# Mutations in a nanobody designed against a Microlunatus YlxR domain-containing protein

Target, a YlxR domain-containing protein from Microlunatus: MTEPAPVGGPGGPVRTCVGCRRRDAQDRLLRVVAEGTGVRVDPRRRAPGRGAYVHPDPACVALAVRKRAFGRTLRAPVDAAGAGESLLAHLGTNPSGTALGPGAGSG

Starting nanobody, numbered sequentially along the chain: EVQLVESGGGLVQTGGSLRLSCTASGSDTNLIYMGWYRQVPGTQYELVAGISRRGITFYEDSVKGRFTISRDNAKNTLYLQMNSLKPEDTGMYYCAGISLSSWDLSWGQGTQVTVSS

Predicted complex (target, then binder):
Amino acid sequence: MTEPAPVGGPGGPVRTCVGCRRRDAQDRLLRVVAEGTGVRVDPRRRAPGRGAYVHPDPACVALAVRKRAFGRTLRAPVDAAGAGESLLAHLGTNPSGTALGPGAGSG
Amino acid sequence: EVQLVESGGGLVQTGGSLRLSCTASGSDTNLIYMGWYRQVPGTQYELVAGISRRGITFYEDSVKGRFTISRDNAKNTLYLQMNSLKPEDTGMYYCAGISLSSWDLSWGQGTQVTVSS
Repeated sequence: MTEPAPVGGPGGPVRTCVGCRRRDAQDRLLRVVAEGTGVRVDPRRRAPGRGAYVHPDPACVALAVRKRAFGRTLRAPVDAAGAGESLLAHLGTNPSGTALGPGAGSG
Repeated sequence: EVQLVESGGGLVQTGGSLRLSCTASGSDTNLIYMGWYRQVPGTQYELVAGISRRGITFYEDSVKGRFTISRDNAKNTLYLQMNSLKPEDTGMYYCAGISLSSWDLSWGQGTQVTVSS
């Protein structure tokens, strides 16, 4: 289990991307929550329960699917490939690029 | 298993154009996603543009309107048309792909783009 998130600074608390395992400001990451055997993006970070954080980057999504990180982190029976597909679809529906944010690449 | 081979990089003057290509080959060329990433030495990799198998595109804000990503699924080839190039576009450009069947992430070896002032 990774260390708890540190107290936030500019950009909010620091979280770990479940795909690439790099730490980043919370506002550079997507929060997702379990929904049945899938996941749902929680852009306002108001959904109750456990969340998982992932860069809005298909490379990080793929790593999370391969590692089955969503189910493990959310402690839920997540269909890993289905979660990956829903997250890729979400990224394609953000026409402003705001969900991707500056510097939202994989490392 | 998939191999990605990039081509089309080079040296170009500010305002010029380049077209990058990336060809996928191997036993698993059914890719749900392909994309272009770039790295300037000493920096992190950045997503430049991506395209899903269904044709949904993504672009970094700094390249919107200048770069166009496209994909020819019959040829297993990804393209990036880069117009109005700026010195800040200089970097090593990598093709990435995600297997539909395994969700393996594969990377090419990169092609250098250098934009002179």

All structures and mutational effects described here are computed predictions, not experimental measurements.

## I32F and I56Y

The nanobody variant carrying I32F and I56Y ranks far worse than the starting design. Position 32 in CDR1 still rests against target L88, and position 56 in CDR2 against target G92, but the binding pose shifts and binder F58 loses its contact with that glycine. The aromatic rings may need more room than the original arrangement allows, though either mutation could be responsible.

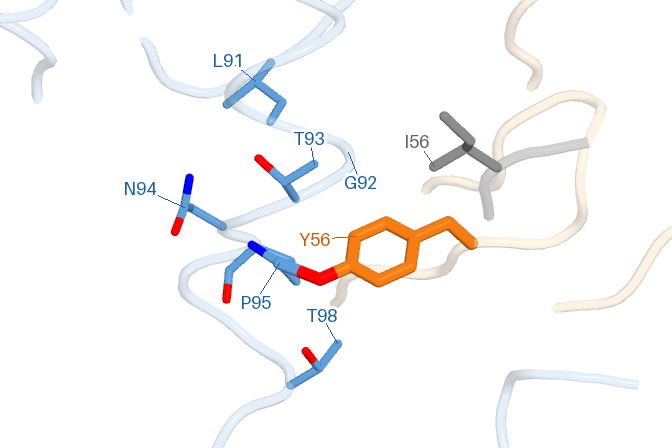
I56Y near target L91, G92 and P95, with the old side chain in gray, the new one in orange and target residues in blue. Only one of the repeated predictions is pictured each time, with dashes for its possible hydrogen bonds; some don't hold up in repeat predictions, and the text doesn't count them.

## W103Q and L105I

W103Q with L105I is predicted to impair binding severely. In the starting CDR3, W103 lies across the helical target residues A62, V65, R66, A81, G84, E85 and L88, while binder L105 meets target A59. The variant cannot be placed reliably on the target. Isoleucine is a conservative substitute, so the likelier cause is exchanging a broad indole ring for a small polar amide on a largely nonpolar surface.

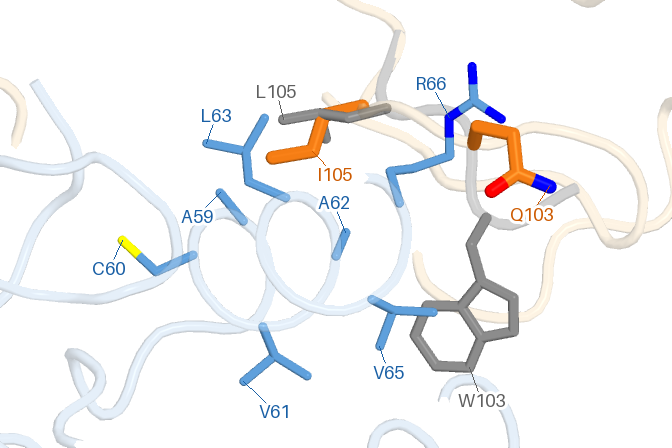
W103Q and L105I, superimposed on the earlier pose, beside target A59, A62, V65 and R66.

## I32Y and Y33R

Combining I32Y and Y33R gives a far worse ranking than the start. These CDR1 residues originally contact target L88 and P58, respectively, and no dependable pose emerges once they are mutated. Both partners are nonpolar, so a charged arginine may be a poor match at position 33, and tyrosine may crowd position 32.

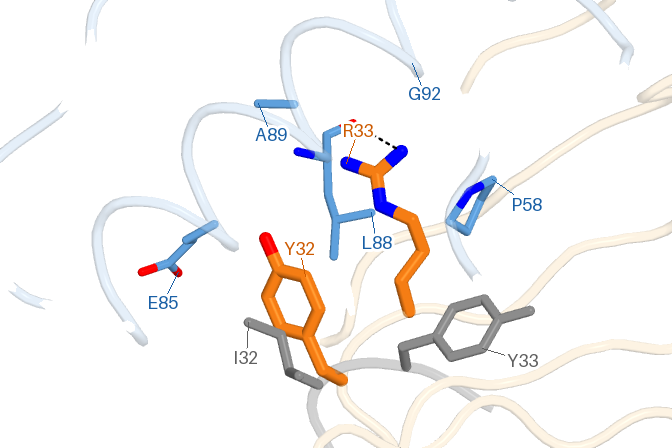
Y33R and I32Y with target P58, E85 and L88.

## F58R and W103Y

The F58R and W103Y variant also ranks far worse. Binder F58 originally sits against target L91 and G92, but the new complex is too uncertain to assign contacts. Tyrosine keeps position 103 aromatic, yet probably covers less of the helical surface than tryptophan. Its effect cannot be separated from that of the charge introduced at position 58.

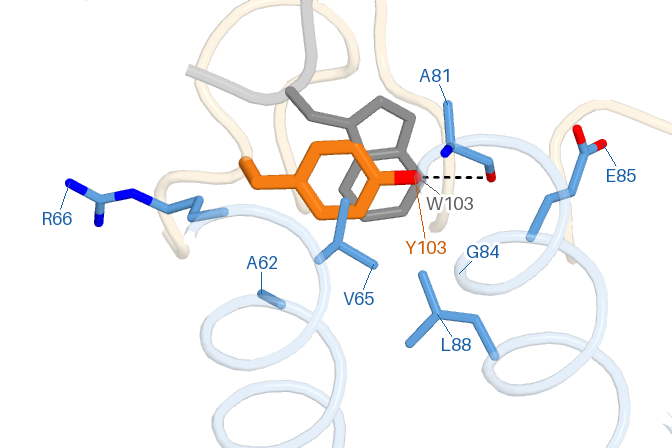
W103Y among target A62, V65, A81, G84 and L88.

## I32L and W103F

Together, I32L and W103F are predicted to impair binding greatly. Both preserve hydrophobic character where the binder meets target L88 and its surroundings, but the variant finds no convincing pose. This suggests that size and shape matter as well: phenylalanine is smaller than tryptophan, and leucine branches at a different carbon from isoleucine.

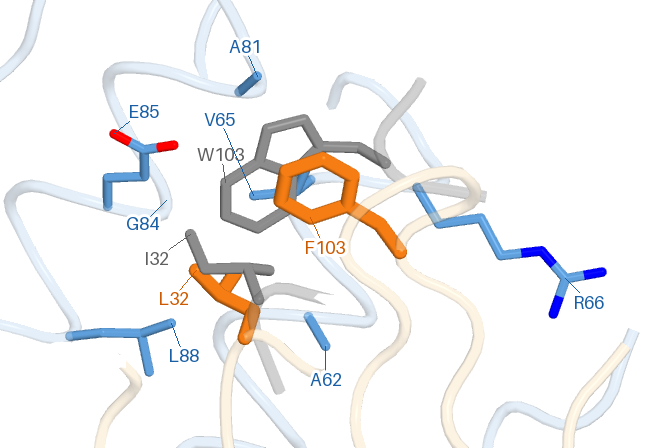
W103F and I32L alongside target V65, G84, E85 and L88.

## Y33R and F58R

With Y33R and F58R, the nanobody ranks far below the starting design. The aromatic rings that met target P58, L91 and G92 give way to flexible, charged side chains, which plausibly suit those nonpolar surfaces less well. No reliable complex is predicted, so keeping binder W103 is not sufficient by itself.

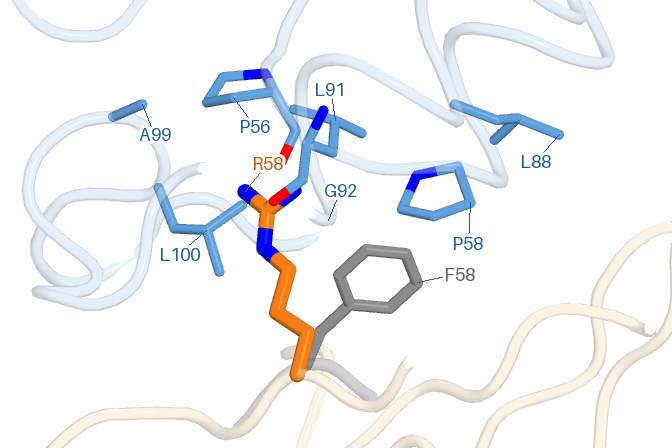
F58R, overlaid on the earlier pose, near target L88, L91 and G92.

## I56R and L105V

I56R with L105V ranks about level with the starting design, which remains the running best. Binder position 56 trades its contact with target G92 for a glancing one with target A89, while binder V105 still reaches target A59. The isoleucine at position 56 thus appears dispensable, and a shorter aliphatic residue seems adequate at position 105.

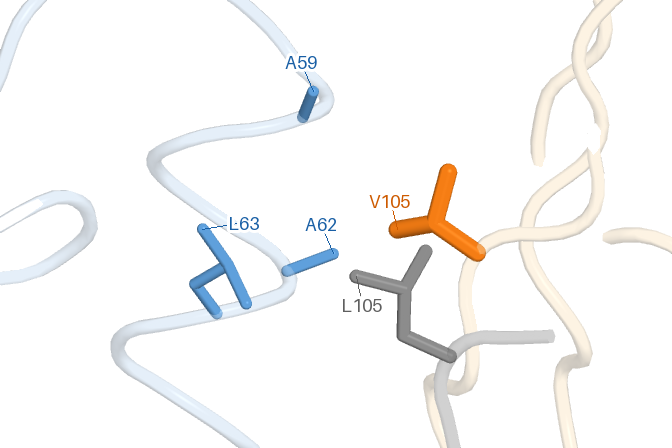
L105V beside target A59, A62 and L63.

## I56V and F58S

I56V and F58S together are predicted to improve binding, and this variant becomes the running best. Both CDR2 side chains shrink: V56 only grazes target G92, and binder S58 brushes target L91 and P95. Elsewhere, binder Y33 gains a contact with target L88, and binder framework residue L47 gains one with target P58. Less bulk in CDR2 may let these other surfaces settle closer, although neither mutation can be credited alone.

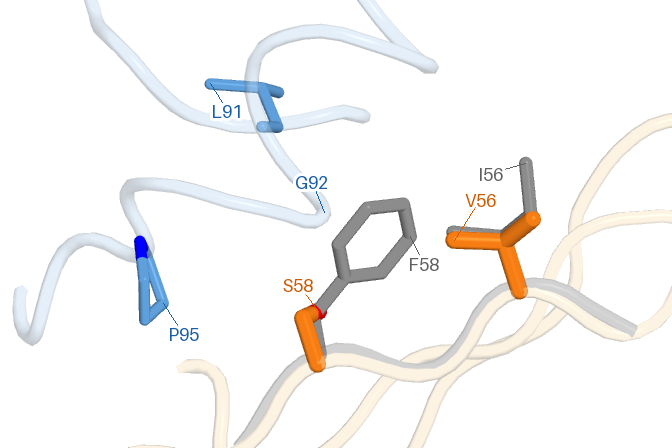
F58S and I56V near target L91, G92 and P95, with the old binder superimposed on the new pose.

## V56M and S102N

Adding V56M and S102N leaves the ranking essentially unchanged, and neither is kept. Binder M56 skims target A89 instead of G92, and binder position 102 stays at the fringe of target R66. Both sites seem too peripheral for these substitutions to matter much. New packing between binder Y37 and target D57 brings no evident net benefit.

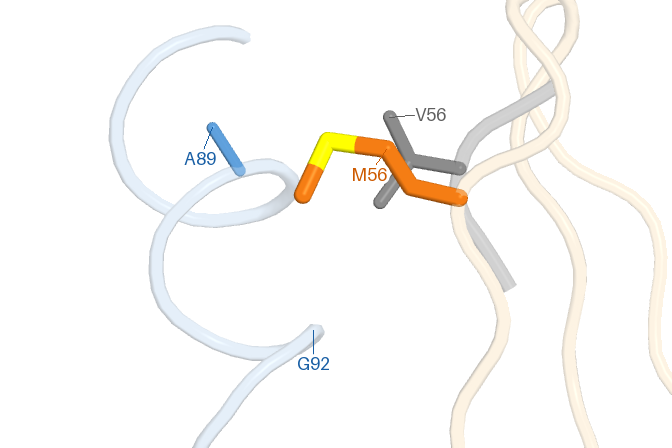
V56M next to target A89 and G92.

## S102I and W103Q

The S102I and W103Q pair ranks far worse than the running best. Binder S102 has only a marginal contact with target R66, whereas binder W103 spans the surface from target A62 and V65 across to L88. As with the earlier W103Q variant, the pose becomes uncertain, which points toward the shared loss of tryptophan.

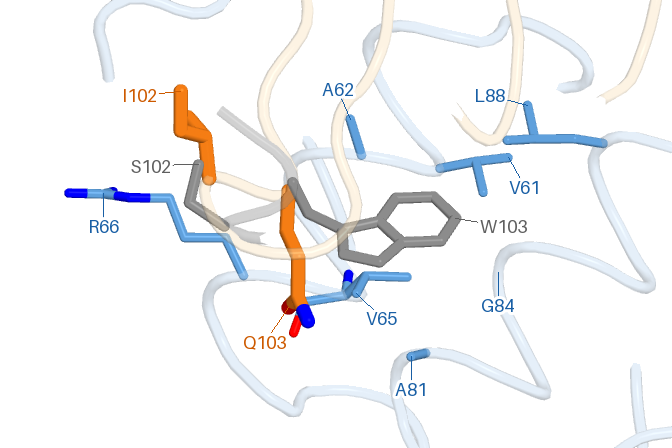
W103Q and S102I with target A62, V65, R66 and L88.

## L31F and I32V

The variant with L31F and I32V ranks better, and both mutations join the running best. Binder V32 keeps the contacts that isoleucine made with target E85 and L88, and it is likewise branched at the beta carbon. Binder position 31 has no consistent target contact before or after. The contacts therefore do not explain the gain.

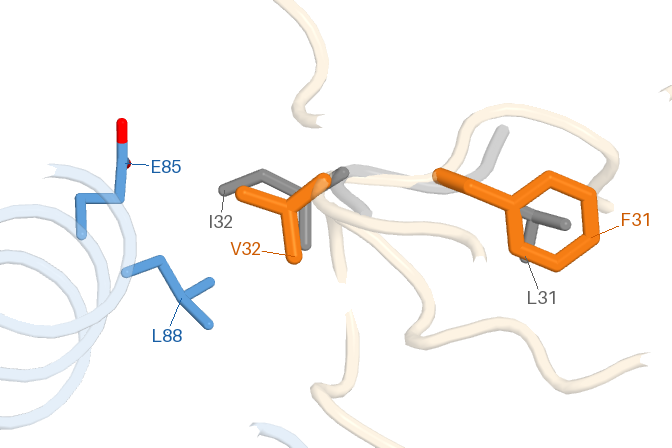
I32V and L31F, shown with target E85 and L88.

## V32A and Y33P

V32A with Y33P is predicted to impair binding sharply. The replaced CDR1 side chains together cover target P58, E85 and L88, and without them the binder has no well-defined placement. Alanine offers little surface for packing, while proline removes the aromatic ring and a backbone hydrogen-bond donor, possibly distorting the loop.

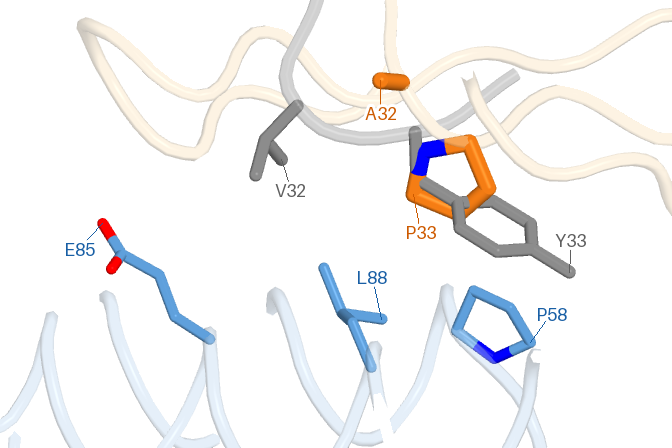
Y33P and V32A near target P58, E85 and L88.

## S58T and I98P

Introducing S58T and I98P makes the design rank far worse. In the running best, S58 lightly contacts target L91 and G92, and binder I98 fits against target P58 and A62. The variant yields no trustworthy pose. Proline is the stronger suspect, since it could both remove that packing and disturb the backbone at the base of CDR3.

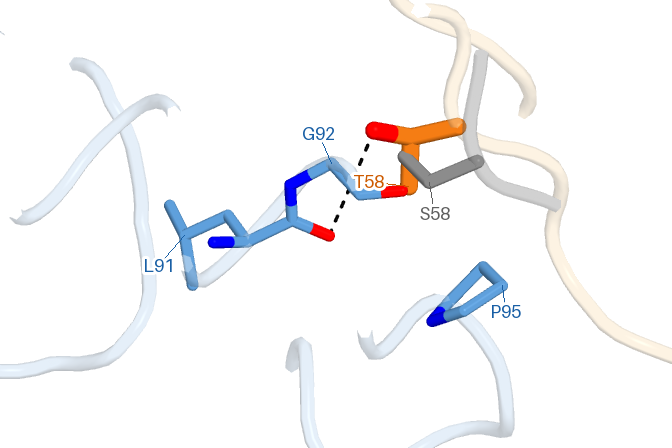
S58T beside target L91, G92 and P95.

## Y33L and D104G

Y33L combined with D104G ranks far below the running best. Binder L33 still contacts target P58 and L88, but the salt bridge from binder D104 to target R66 disappears, leaving glycine scarcely in contact. Losing this charge pair is a plausible cause, though a more flexible CDR3 or the smaller side chain at position 33 may contribute.

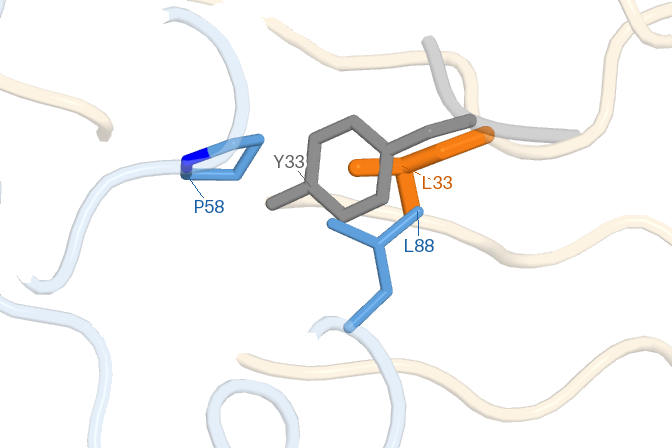
Y33L with target P58 and L88.

## S102T and L105M

S102T and L105M are jointly predicted to improve binding and are carried into the running best. Their partners do not change: binder T102 remains at the edge of target R66, and binder M105 lies against target A59. Flexible, unbranched methionine may fit that small nonpolar site more comfortably, but the contacts do not reveal which mutation helps.

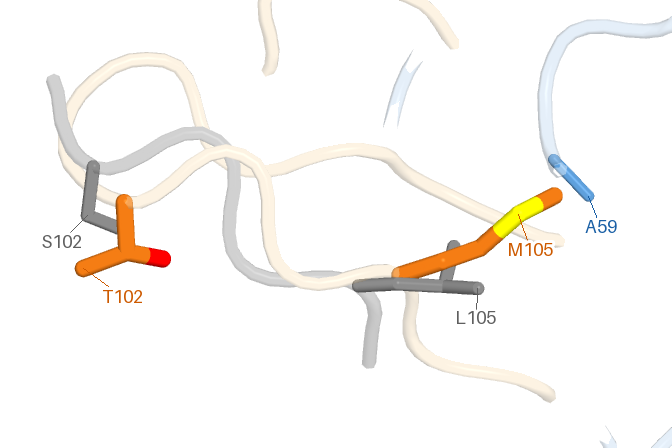
L105M and S102T, shown with target A59.

## W103L and D104G

The W103L and D104G variant ranks far worse than the updated running best. It removes both the indole that covers the target helices and the carboxylate that pairs with target R66, and no credible pose remains. Leucine is hydrophobic but presumably too small to stand in for tryptophan, although the lost charge could also account for much of the decline.

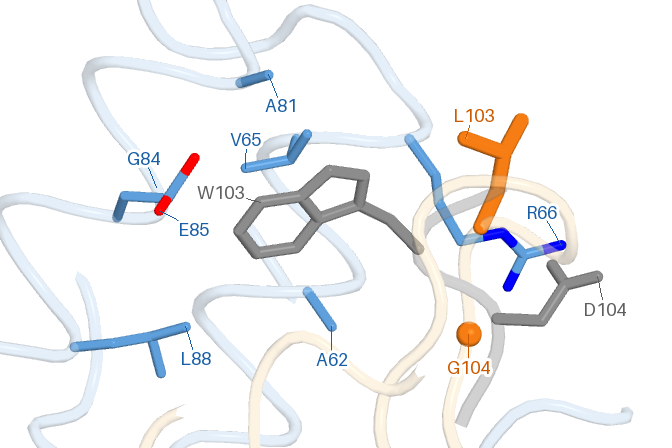
W103L and D104G, placed on the earlier pose, among target A62, V65, R66 and L88.

## Y33L and M105F

Y33L with M105F is predicted to impair binding, and the running best stands. Binder L33 retains its contacts with target P58 and L88, and binder F105 extends beyond target A59 to P58 and A62. Binder I98 also gains a contact with target L88. Wider contact evidently need not mean a better fit. Both variants containing Y33L rank worse, which suggests a preference for tyrosine without isolating it.

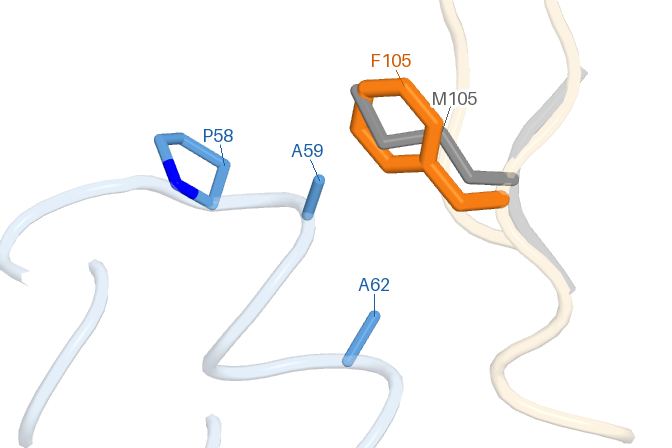
M105F near target P58, A59 and A62.

## The final design

The best design overall carries L31F, I32V, I56V, F58S, S102T and L105M. It ranks far better than the start, and its interface is predicted with confidence.

Final sequence: EVQLVESGGGLVQTGGSLRLSCTASGSDTNFVYMGWYRQVPGTQYELVAGISRRGVTSYEDSVKGRFTISRDNAKNTLYLQMNSLKPEDTGMYYCAGISLSTWDMSWGQGTQVTVSS

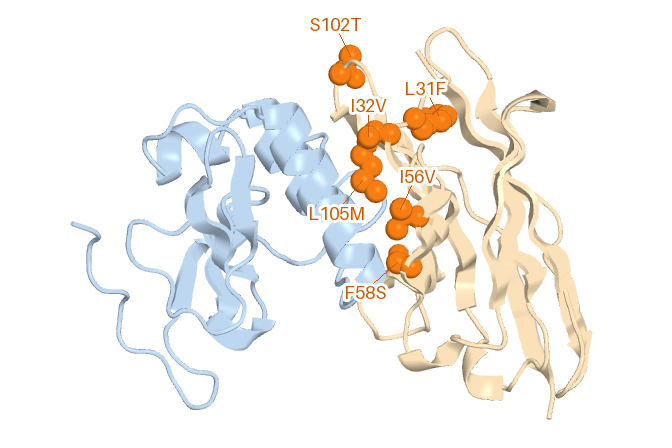
The whole final complex, with the target in pale blue, the binder in pale orange and side chains that differ from the start as orange spheres.

## What the predictions favor against this target

The predictions favor a CDR3 with tryptophan at position 103, spread over the target's largely nonpolar helical patch, and aspartate at 104, paired with target R66. Every variant replacing either ranks far worse, although each also carries a second mutation. Binder V32, Y33 and I98 extend the packing over target P58, A62, E85 and L88, while a nonaromatic hydrophobic residue at binder position 105, such as methionine, suits target A59. In CDR2, the smaller V56 and S58 are favored as a pair.

The final model also relies on binder positions that were never varied. Binder R53 forms a salt bridge with target E85, and binder Y37 hydrogen-bonds to target D57. Binder framework residues Q44, Y45, Y94 and W107 line the target loop from T98 to P102, with a backbone hydrogen bond between binder Y45 and target A99.

The changes to avoid, judging from the paired mutations, are smaller residues at binder position 103, glycine at 104, proline at 33 or 98, arginine at 33 or 58, leucine at 33, and aromatic residues at 32.